Side-chain substitutions in a nanobody designed against a Micromonosporaceae macro domain-containing protein

The target was a macro domain-containing protein from Micromonosporaceae, possibly a single domain of it, with the sequence: MHSATEDRSELLRACYQNSLRVADGLGAETIAFPLISAGIYRWPVDDAVRQALTVLRTAETDHLRTAYLVLFGPEVAATARTVAGV

The starting binder was a nanobody (VHH) with the sequence: QVQLVESGGGLVQAGGSLRLSCAASESTFSIYILGWFRQAPGPEREFVATISLRDGSTYYRNSVKGRFTISRDNAKNTVYLQMNNMKPEDTAVYYCAAIYGQGLEIDFRDRYWGQGTQVTVSS

Backbone model:
């Protein structure tokens, strides 16, 4: 049984998963994502990045080779680099 | 280059349990995620579970949530997959995978695999 927080996390992950599936089906070789928060006010940046990277790092693709996570603002970028290990 | 050695596979009756181990070489300090994937006849290799070596966070395929648990022994470079309440659908070759995925650019091909261990669930 999922908690309310886990249900929102699954929705967030589904956004990335569905986008990857569509782009891969169209034969794309690259894709770029903004940091998706599913419209939820003040979703923690570190968790949003962790959710994105979890999906992207575990995806299997036929055509897609590269994904980029594109960040806006120095504070968001700094947090994301810490989570991503850079 | 990481070396991954899986162990613990075998034959189990439906409803039974197995525990897989994946020993990673000492040169794995730059690995960010260890995980398990599986490949059954016909379907493509599918994700099963991952654990972050940085913060211990875990992520599971929905069909195994509540039945499988991934864990890490911090004193050893070893990751475990405890598989409970196994079903015939879990029959597959299970692969340990290392994901180096640094940064915000993800290469979908940058994964290193063990040789695999067969898991067979009889009805």
């Amino acid at each position: 049984m999922h908690s309310a927080t886990e249900d929102r996390s699954e929705l967030l992950r589904a956004c990335y998963q569905n986008s990857l599936r569509v782009a891969d089906g169209l034969g794309a070789e690259t894709i770029a994502f903004p940091l998706i928060s599913a419209g939820i006010y003040r979703w923690p940046v570190d968790d949003a990045v962790r959710q994105a990277l979890t999906v992207l790092r575990t995806a299997e693709t036929d055509h897609l080779r590269t994904a980029y996570l594109v960040l806006f603002g120095p504070e968001v970028a700094a947090t994301a680099r810490t989570v991503a290990g850079v | 280059q990481v070396q991954l050695v899986e162990s613990g596979g075998g034959l189990v009756q439906a409803g039974g349990s197995l525990r897989l181990s994946c020993a990673a070489s000492e040169s794995t300090f730059s690995i960010y995620i260890l995980g398990w994937f599986r490949q059954a006849p016909g379907p493509e290799r599918e994700f099963v579970a991952t654990i972050s070596l940085r913060d211990g966070s875990t992520y599971y395929r929905n069909s195994v949530k509540g039945r499988f648990t991934i864990s890490r022994d911090n004193a050893k470079n070893t990751v475990y997959l405890q598989m409970n309440n196994m079903k015939p659908e879990d029959t597959a070759v299970y692969y340990c995978a290392a994901i180096y995925g640094q940064g915000l650019e993800i290469d979908f091909r940058d994964r290193y695999w063990g040789q695999g261990t067969q898991v067979t669930v009889s009805s």

The site comprised a target helix bearing Leu56, Arg57 and Thr58, the following loop, and a strand from Thr66 to Leu69, bordered by residues near both termini. In the starting complex, the binder's third complementarity-determining region (CDR3) ran alongside this strand, with Leu104, Ile106 and Phe108 forming backbone hydrogen bonds to target Leu69, Ala67 and Arg65, respectively. Residues were numbered sequentially along each chain, without an antibody scheme.

All structures, and all gains, losses and neutral effects, were computed rather than measured. Each design was made from, and compared with, the best one so far, termed the parent.

For predicted binding, p.Ser57Gln + p.Ile99Trp was harmful. In the parent, binder Ser57 in CDR2 grazed target Arg50, while Ile99 in CDR3 rested against target Arg57. The variant could not be placed reliably on the target. Tryptophan may have been too bulky for the space beside Arg57, although the substitutions were not tested separately.

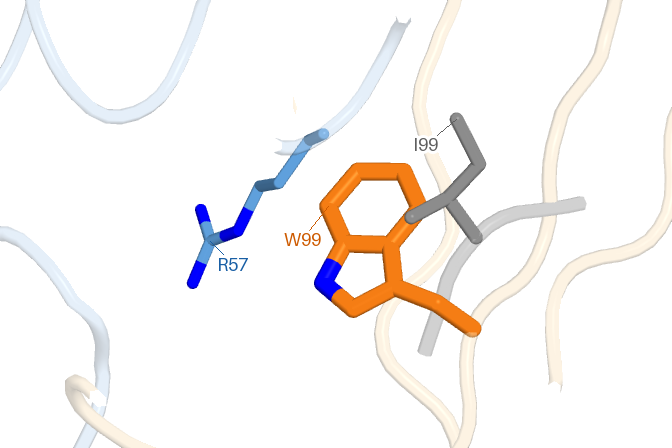
Binder p.Ile99Trp beside target Arg57, with the old side chain in gray, the new one in orange and target residues in blue. In every panel, a dashed line is a polar contact in that particular model; the text goes by what most predictions agree on, which may be fewer bonds.

With p.Gln102Pro in place, modelled binding was weaker than for the parent. Gln102 in CDR3 had lightly touched target Arg57 and Ala84 to Val86, and the proline variant had no dependable bound arrangement. Proline restricts the backbone and lacks an amide hydrogen, so it may have distorted the loop as it approached the target strand.

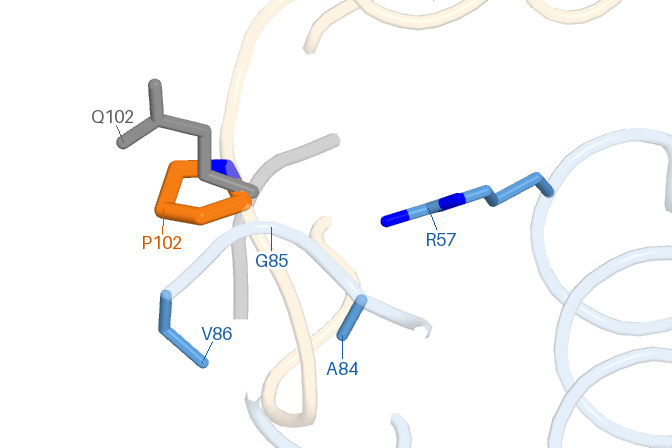
Binder p.Gln102Pro with target Arg57, Ala84, Gly85 and Val86.

According to the structural model, p.Thr50Ile left binding essentially unaffected. Thr50 in CDR2 scarcely reached target Thr58, whereas the larger, nonpolar isoleucine packed against it. The closer contact brought no evident advantage, and the substitution was not kept.

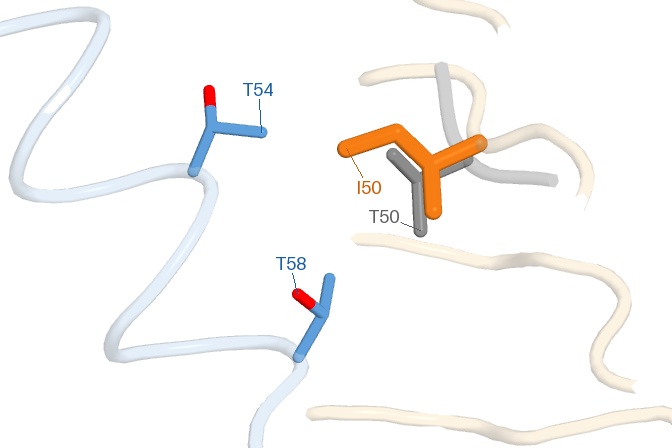
Binder p.Thr50Ile with target Thr54 and Thr58.

For computed binding, p.Gly101Val was beneficial, and this design became the parent. Both glycine and valine at this CDR3 position only brushed target Arg57, so direct contact did not explain the gain. Elsewhere, binder Phe37 came to lie against target Glu60, and binder Gly103 lost its backbone hydrogen bond with target Ala84. The branched valine may have limited the loop's flexibility and altered how it settled on the site.

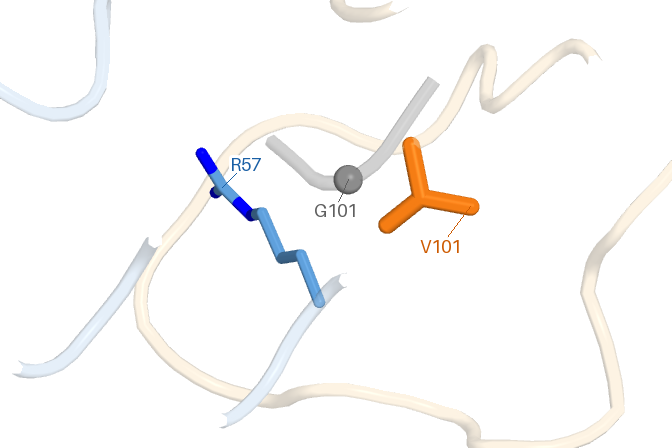
Binder p.Gly101Val with target Arg57.

With p.Phe108Leu in place, predicted binding was far weaker than for the parent. Phe108 in CDR3 had nestled among target Ala59, Thr61 and Leu64 to Ala67 while its backbone paired with Arg65. No reliable complex emerged with leucine. Since leucine is also hydrophobic, this pocket probably depended on the size and flat shape of the aromatic ring.

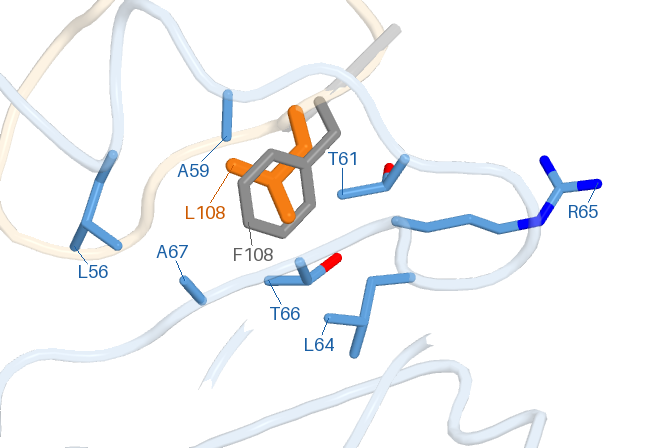
Binder p.Phe108Leu with target Leu56, Ala59, Thr61 and Leu64 to Ala67.

According to the model, p.Val101Tyr + p.Arg111Lys increased binding, and both CDR3 substitutions were carried forward. Binder Arg111 had hydrogen-bonded to the backbone of target Arg57 and Ala59. Lysine kept the bond to Ala59, lay against target Thr58 and formed a salt bridge with target Glu60. Binder Tyr101 made no persistent contact where valine had brushed Arg57, and binder Phe108 now also reached target Leu20. The new charge pair offered a plausible explanation, but neither substitution could be credited alone.

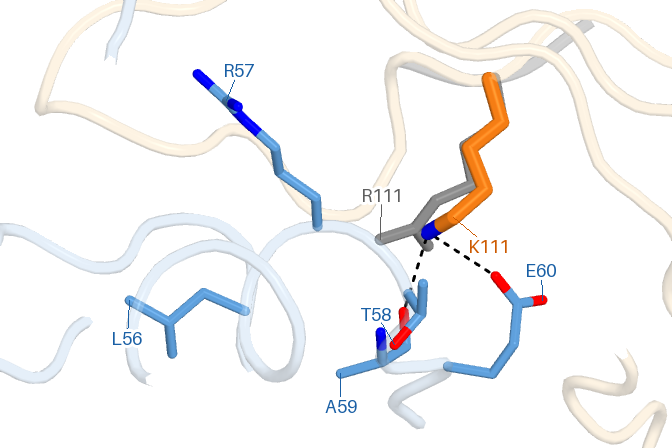
Binder p.Arg111Lys with target Leu56 to Glu60.

For predicted binding, p.Ile99Pro + p.Lys111Arg was very harmful. The variant, whose placement was uncertain, changed both an isoleucine that supported target Arg57 and the lysine paired with target Glu60. Earlier parents had accommodated arginine at binder position 111, which made a proline-induced distortion at the base of CDR3 the likelier main cause, though the reversion may have contributed.

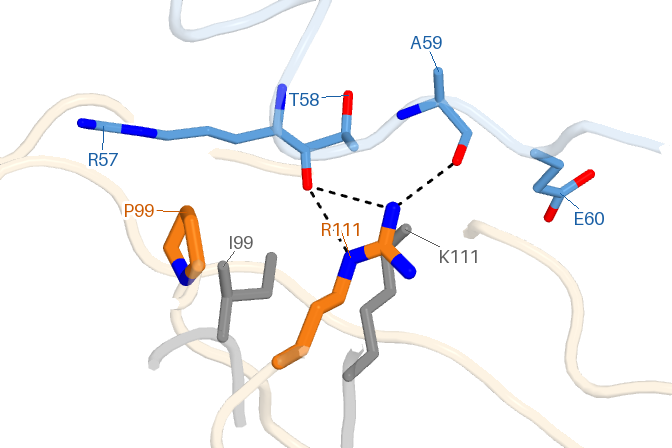
Binder p.Ile99Pro + p.Lys111Arg with target Arg57 to Glu60.

With p.Phe29Leu in place, computed binding was about the same as for the parent. Neither residue at this CDR1 position made lasting contact with the target, consistent with a tolerated hydrophobic exchange outside the interface. Phenylalanine was retained.

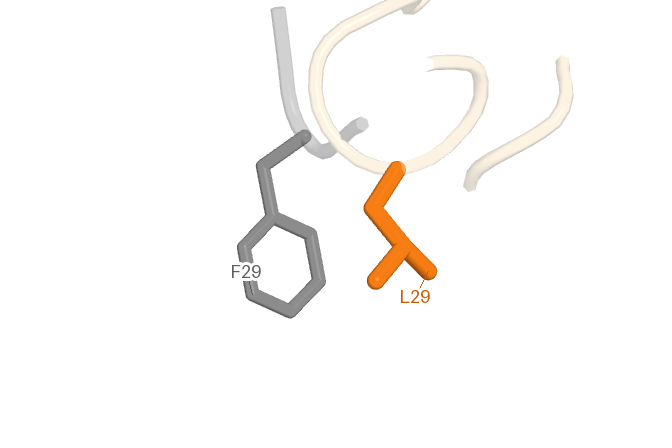
Binder p.Phe29Leu, with no target residue near enough to be drawn.

In the structural model, p.Tyr32Trp + p.Tyr59Arg + p.Asp107Ser greatly decreased binding. Tyr32 in CDR1 had skimmed target Ala84 and Gly85, Asp107 in CDR3 had just reached target Arg65, and Tyr59 in CDR2 had leaned on target Arg13 and Thr54. No trustworthy contacts could be assigned afterwards. Arginine at binder position 59 might have repelled Arg13, but its effect could not be separated from the others.

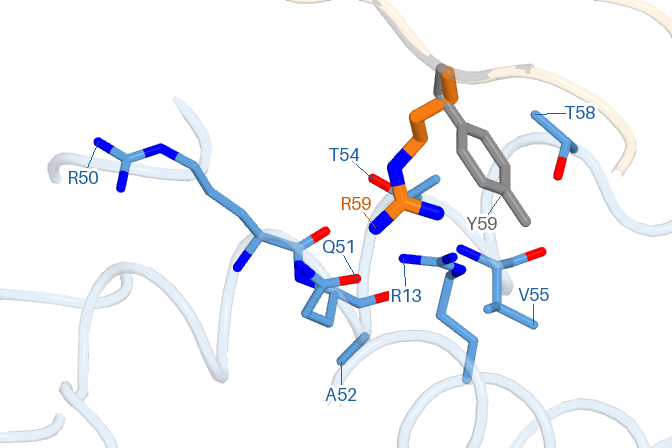
Binder p.Tyr59Arg, superimposed on the parent's pose, with target residues including Arg13, Thr54 and Thr58.

For modelled binding, p.Tyr32Arg was harmful. Binder Tyr32 had made glancing contact with target Ala84 and Gly85, of which arginine kept only Gly85. Elsewhere, a salt bridge between framework Lys65 and target Glu10 disappeared. A flexible, charged side chain may have suited this uncharged patch less well and shifted the binder, although such faint local contacts explained little.

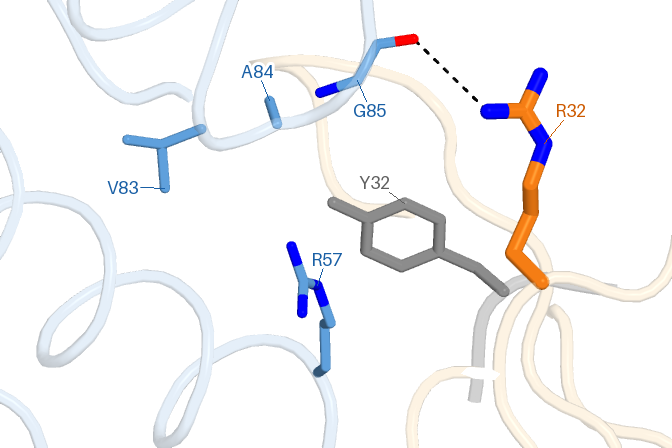
Binder p.Tyr32Arg with target Arg57, Val83, Ala84 and Gly85.

With p.Gly103Ala in place, binding was predicted to be much weaker than for the parent. Gly103 in CDR3 had lain just within reach of target Leu53, Arg57, Ala84 and Val86, and adding a methyl group was enough to leave the complex poorly defined. The position may have lacked room for a side chain, or required backbone angles that only glycine readily adopts.

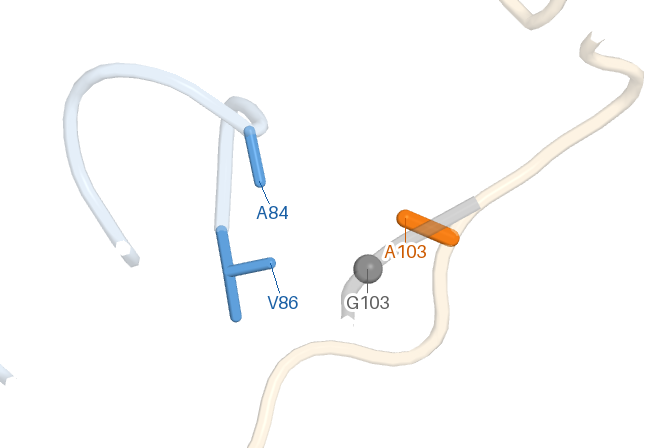
Binder p.Gly103Ala, superimposed on the parent's pose, with target Ala84 and Val86.

According to the model, p.Gln102Glu + p.Gly103Tyr sharply decreased binding. In the parent, binder Gln102 hydrogen-bonded to target Arg57 through its own backbone. Glutamate could in principle have kept that bond and attracted the arginine, but no credible complex was obtained. Given the alanine result, replacing the adjacent glycine with tyrosine could have accounted for the loss, leaving the effect of glutamate unknown.

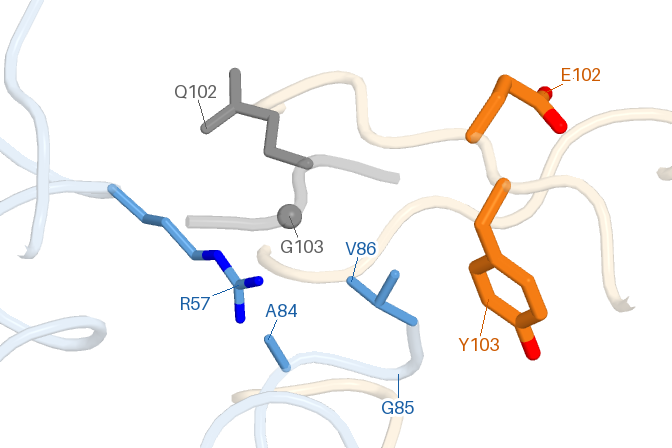
Binder p.Gln102Glu + p.Gly103Tyr, superimposed on the parent's pose, with target Arg57 and Ala84 to Val86.

For computed binding, p.Tyr32Arg + p.Ile99Gln was strongly detrimental. The parent's light contacts from Tyr32 to target Ala84 and Gly85, and its packing of Ile99 against target Arg57, gave way to an uncertain arrangement. The loss exceeded that from p.Tyr32Arg alone, suggesting that polar glutamine was a poor replacement for the compact hydrophobic surface beside Arg57.

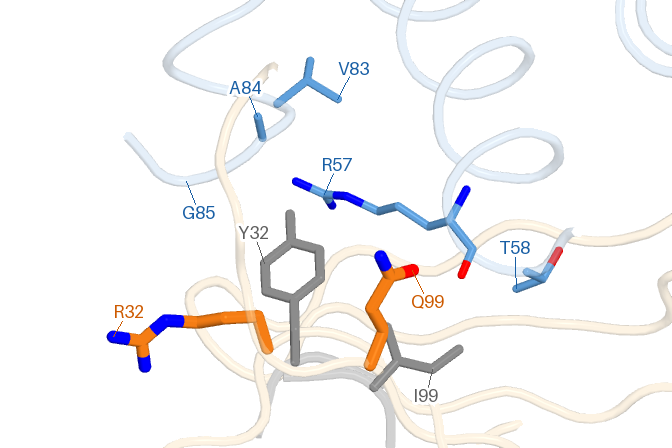
Binder p.Tyr32Arg + p.Ile99Gln with target Arg57, Thr58 and Val83 to Gly85.

With p.Tyr32Phe + p.Gly103Leu in place, modelled binding fell far below that of the parent. Both binder positions had bordered target Ala84, and the variant could not be positioned with confidence. Phenylalanine removed only a hydroxyl group, whereas leucine added bulk where even alanine had been unfavorable, so the glycine replacement was the more probable cause.

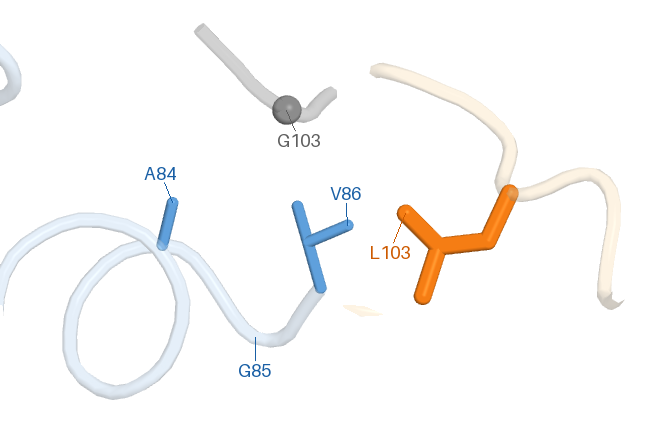
Binder p.Gly103Leu, superimposed on the parent's pose, with target Ala84, Gly85 and Val86.

The structural model indicated that p.Thr50Val + p.Tyr59Phe + p.Phe108Asp greatly decreased binding. The CDR2 changes were conservative, affecting Thr50 near target Thr58 and Tyr59 against target Arg13 and Thr54. Aspartate, however, replaced the ring held in a pocket lined by target Leu20, Leu56 and Leu64. The new contacts were unresolved, but losing that packing and burying a charge would both be expected to be costly.

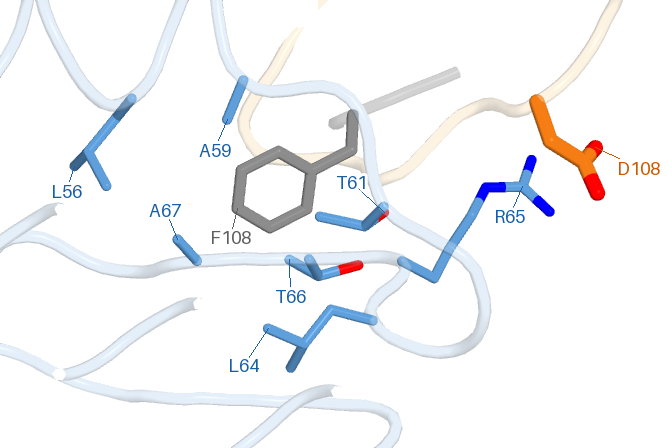
Binder p.Phe108Asp, superimposed on the parent's pose, with target Leu56, Ala59, Thr61 and Leu64 to Ala67.

For predicted binding, p.Tyr32Asp + p.Gly103Val + p.Arg109Tyr was severely harmful. Arg109 in CDR3 had hydrogen-bonded to the backbone of target Thr61, Asp62 and Leu64 and to the Thr61 side chain, a network that a tyrosine hydroxyl could hardly reproduce. No convincing complex remained. Because binder Tyr32 and the sensitive Gly103, both near target Ala84, also changed, the arginine's share was undetermined.

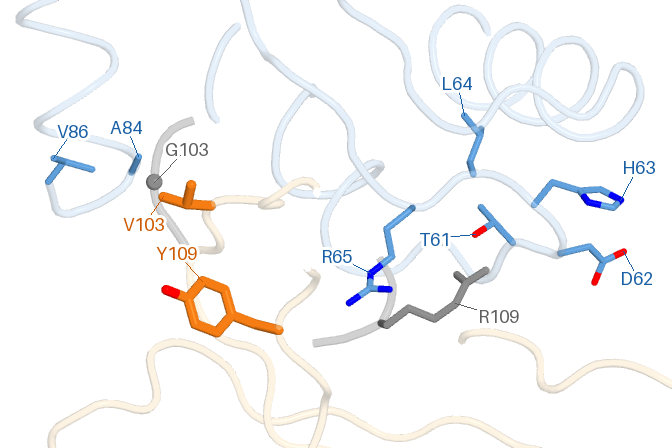
Binder p.Gly103Val + p.Arg109Tyr, superimposed on the parent's pose, with target Thr61 to Arg65, Ala84 and Val86.

With p.Tyr32Glu + p.Tyr101Phe + p.Phe108Leu in place, computed binding was far weaker than for the parent. Binder Tyr32 had been peripheral and Tyr101 had lacked a stable contact, while Phe108 had occupied the pocket extending to target Leu20. The variant had no well-defined binding mode, as with p.Phe108Leu in an earlier parent. Loss of that ring may therefore have sufficed, although the charge at position 32 could have added to it.

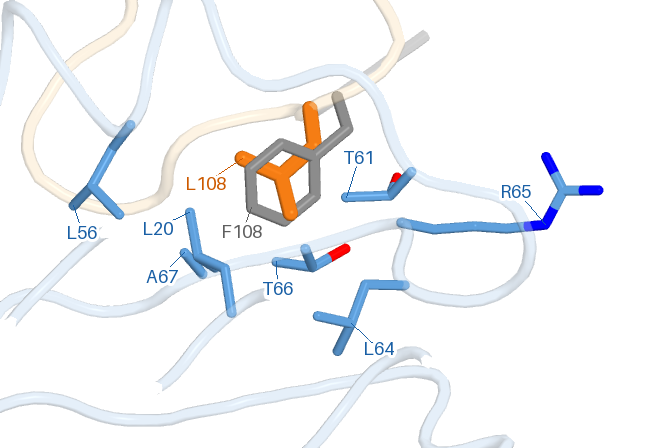
Binder p.Phe108Leu with target Leu20, Leu56, Thr61 and Leu64 to Ala67.

According to the model, p.Ile31Thr + p.Tyr100Val + p.Tyr101Val increased binding, and all three substitutions were kept. Binder positions 31 in CDR1 and 100 in CDR3 had no consistent target contact before or after, while Val101, unlike tyrosine, lightly touched target Arg57 and Ala84. Elsewhere, binder Arg54 settled against target Gly85 and hydrogen-bonded to its backbone, and binder Asn62 met target Glu10. The smaller side chains may have acted indirectly by letting the loops reseat, although their individual roles were not established.

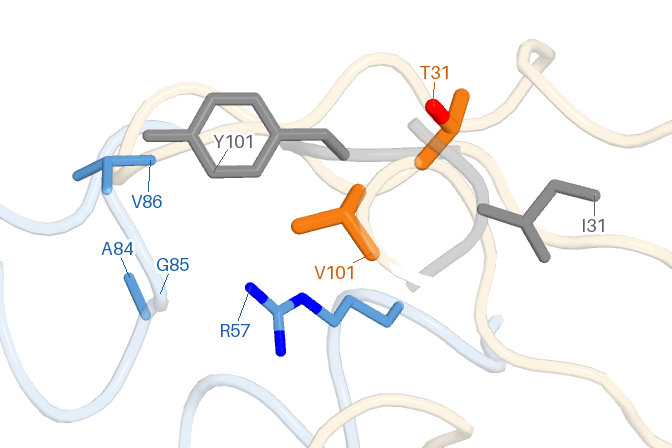
Binder p.Ile31Thr + p.Tyr101Val with target Arg57 and Ala84 to Val86.

This design was the best overall, with predicted binding far better than at the start and an interface modelled with moderate confidence. It differed from the starting nanobody by p.Ile31Thr + p.Tyr100Val + p.Gly101Val + p.Arg111Lys, giving the sequence: QVQLVESGGGLVQAGGSLRLSCAASESTFSTYILGWFRQAPGPEREFVATISLRDGSTYYRNSVKGRFTISRDNAKNTVYLQMNNMKPEDTAVYYCAAIVVQGLEIDFRDKYWGQGTQVTVSS

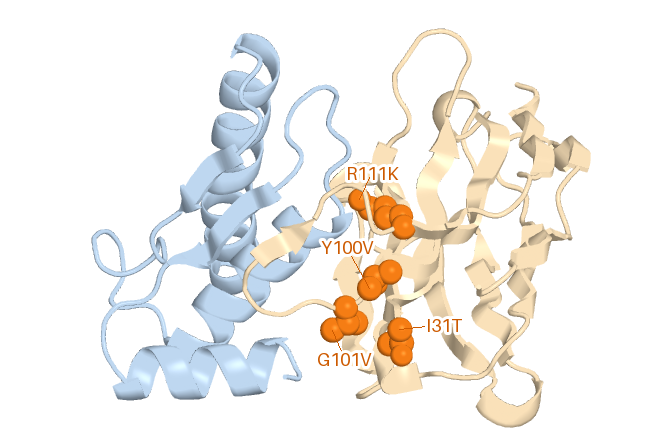
The final complex, with the target in pale blue, the binder in pale orange and side chains differing from the start as orange spheres.

Taken together, the predictions favored a binder whose CDR3 paired with the target strand and presented alternating hydrophobic side chains: Leu104 against target Leu69, Leu71 and Ala80, Ile106 against target Leu56 and Arg57, and an aromatic Phe108 in the pocket between helix, loop and strand. Of these, only Phe108 was tested by substitution. The target loop was met by basic hydrogen-bond donors, with binder Arg109 engaging its backbone and Lys111 joining framework Arg45 in salt bridges to target Glu60. Along the helix, binder Ile33 and Ile99 offered aliphatic surfaces to target Arg57, while the rings of binder Phe37, Phe47 and Tyr59 covered target Thr58.

The predictions also favored glycine at binder position 103, tyrosine over arginine at 32, and valine over glycine at 101, although none of these made close contact in the final complex. They argued against any side chain at 103, proline at 102 and a smaller or charged residue at 108. Less directly, since these changes were only tested in combination, they discouraged replacing Arg109 or exchanging Ile99 for a bulky, polar or backbone-constraining residue.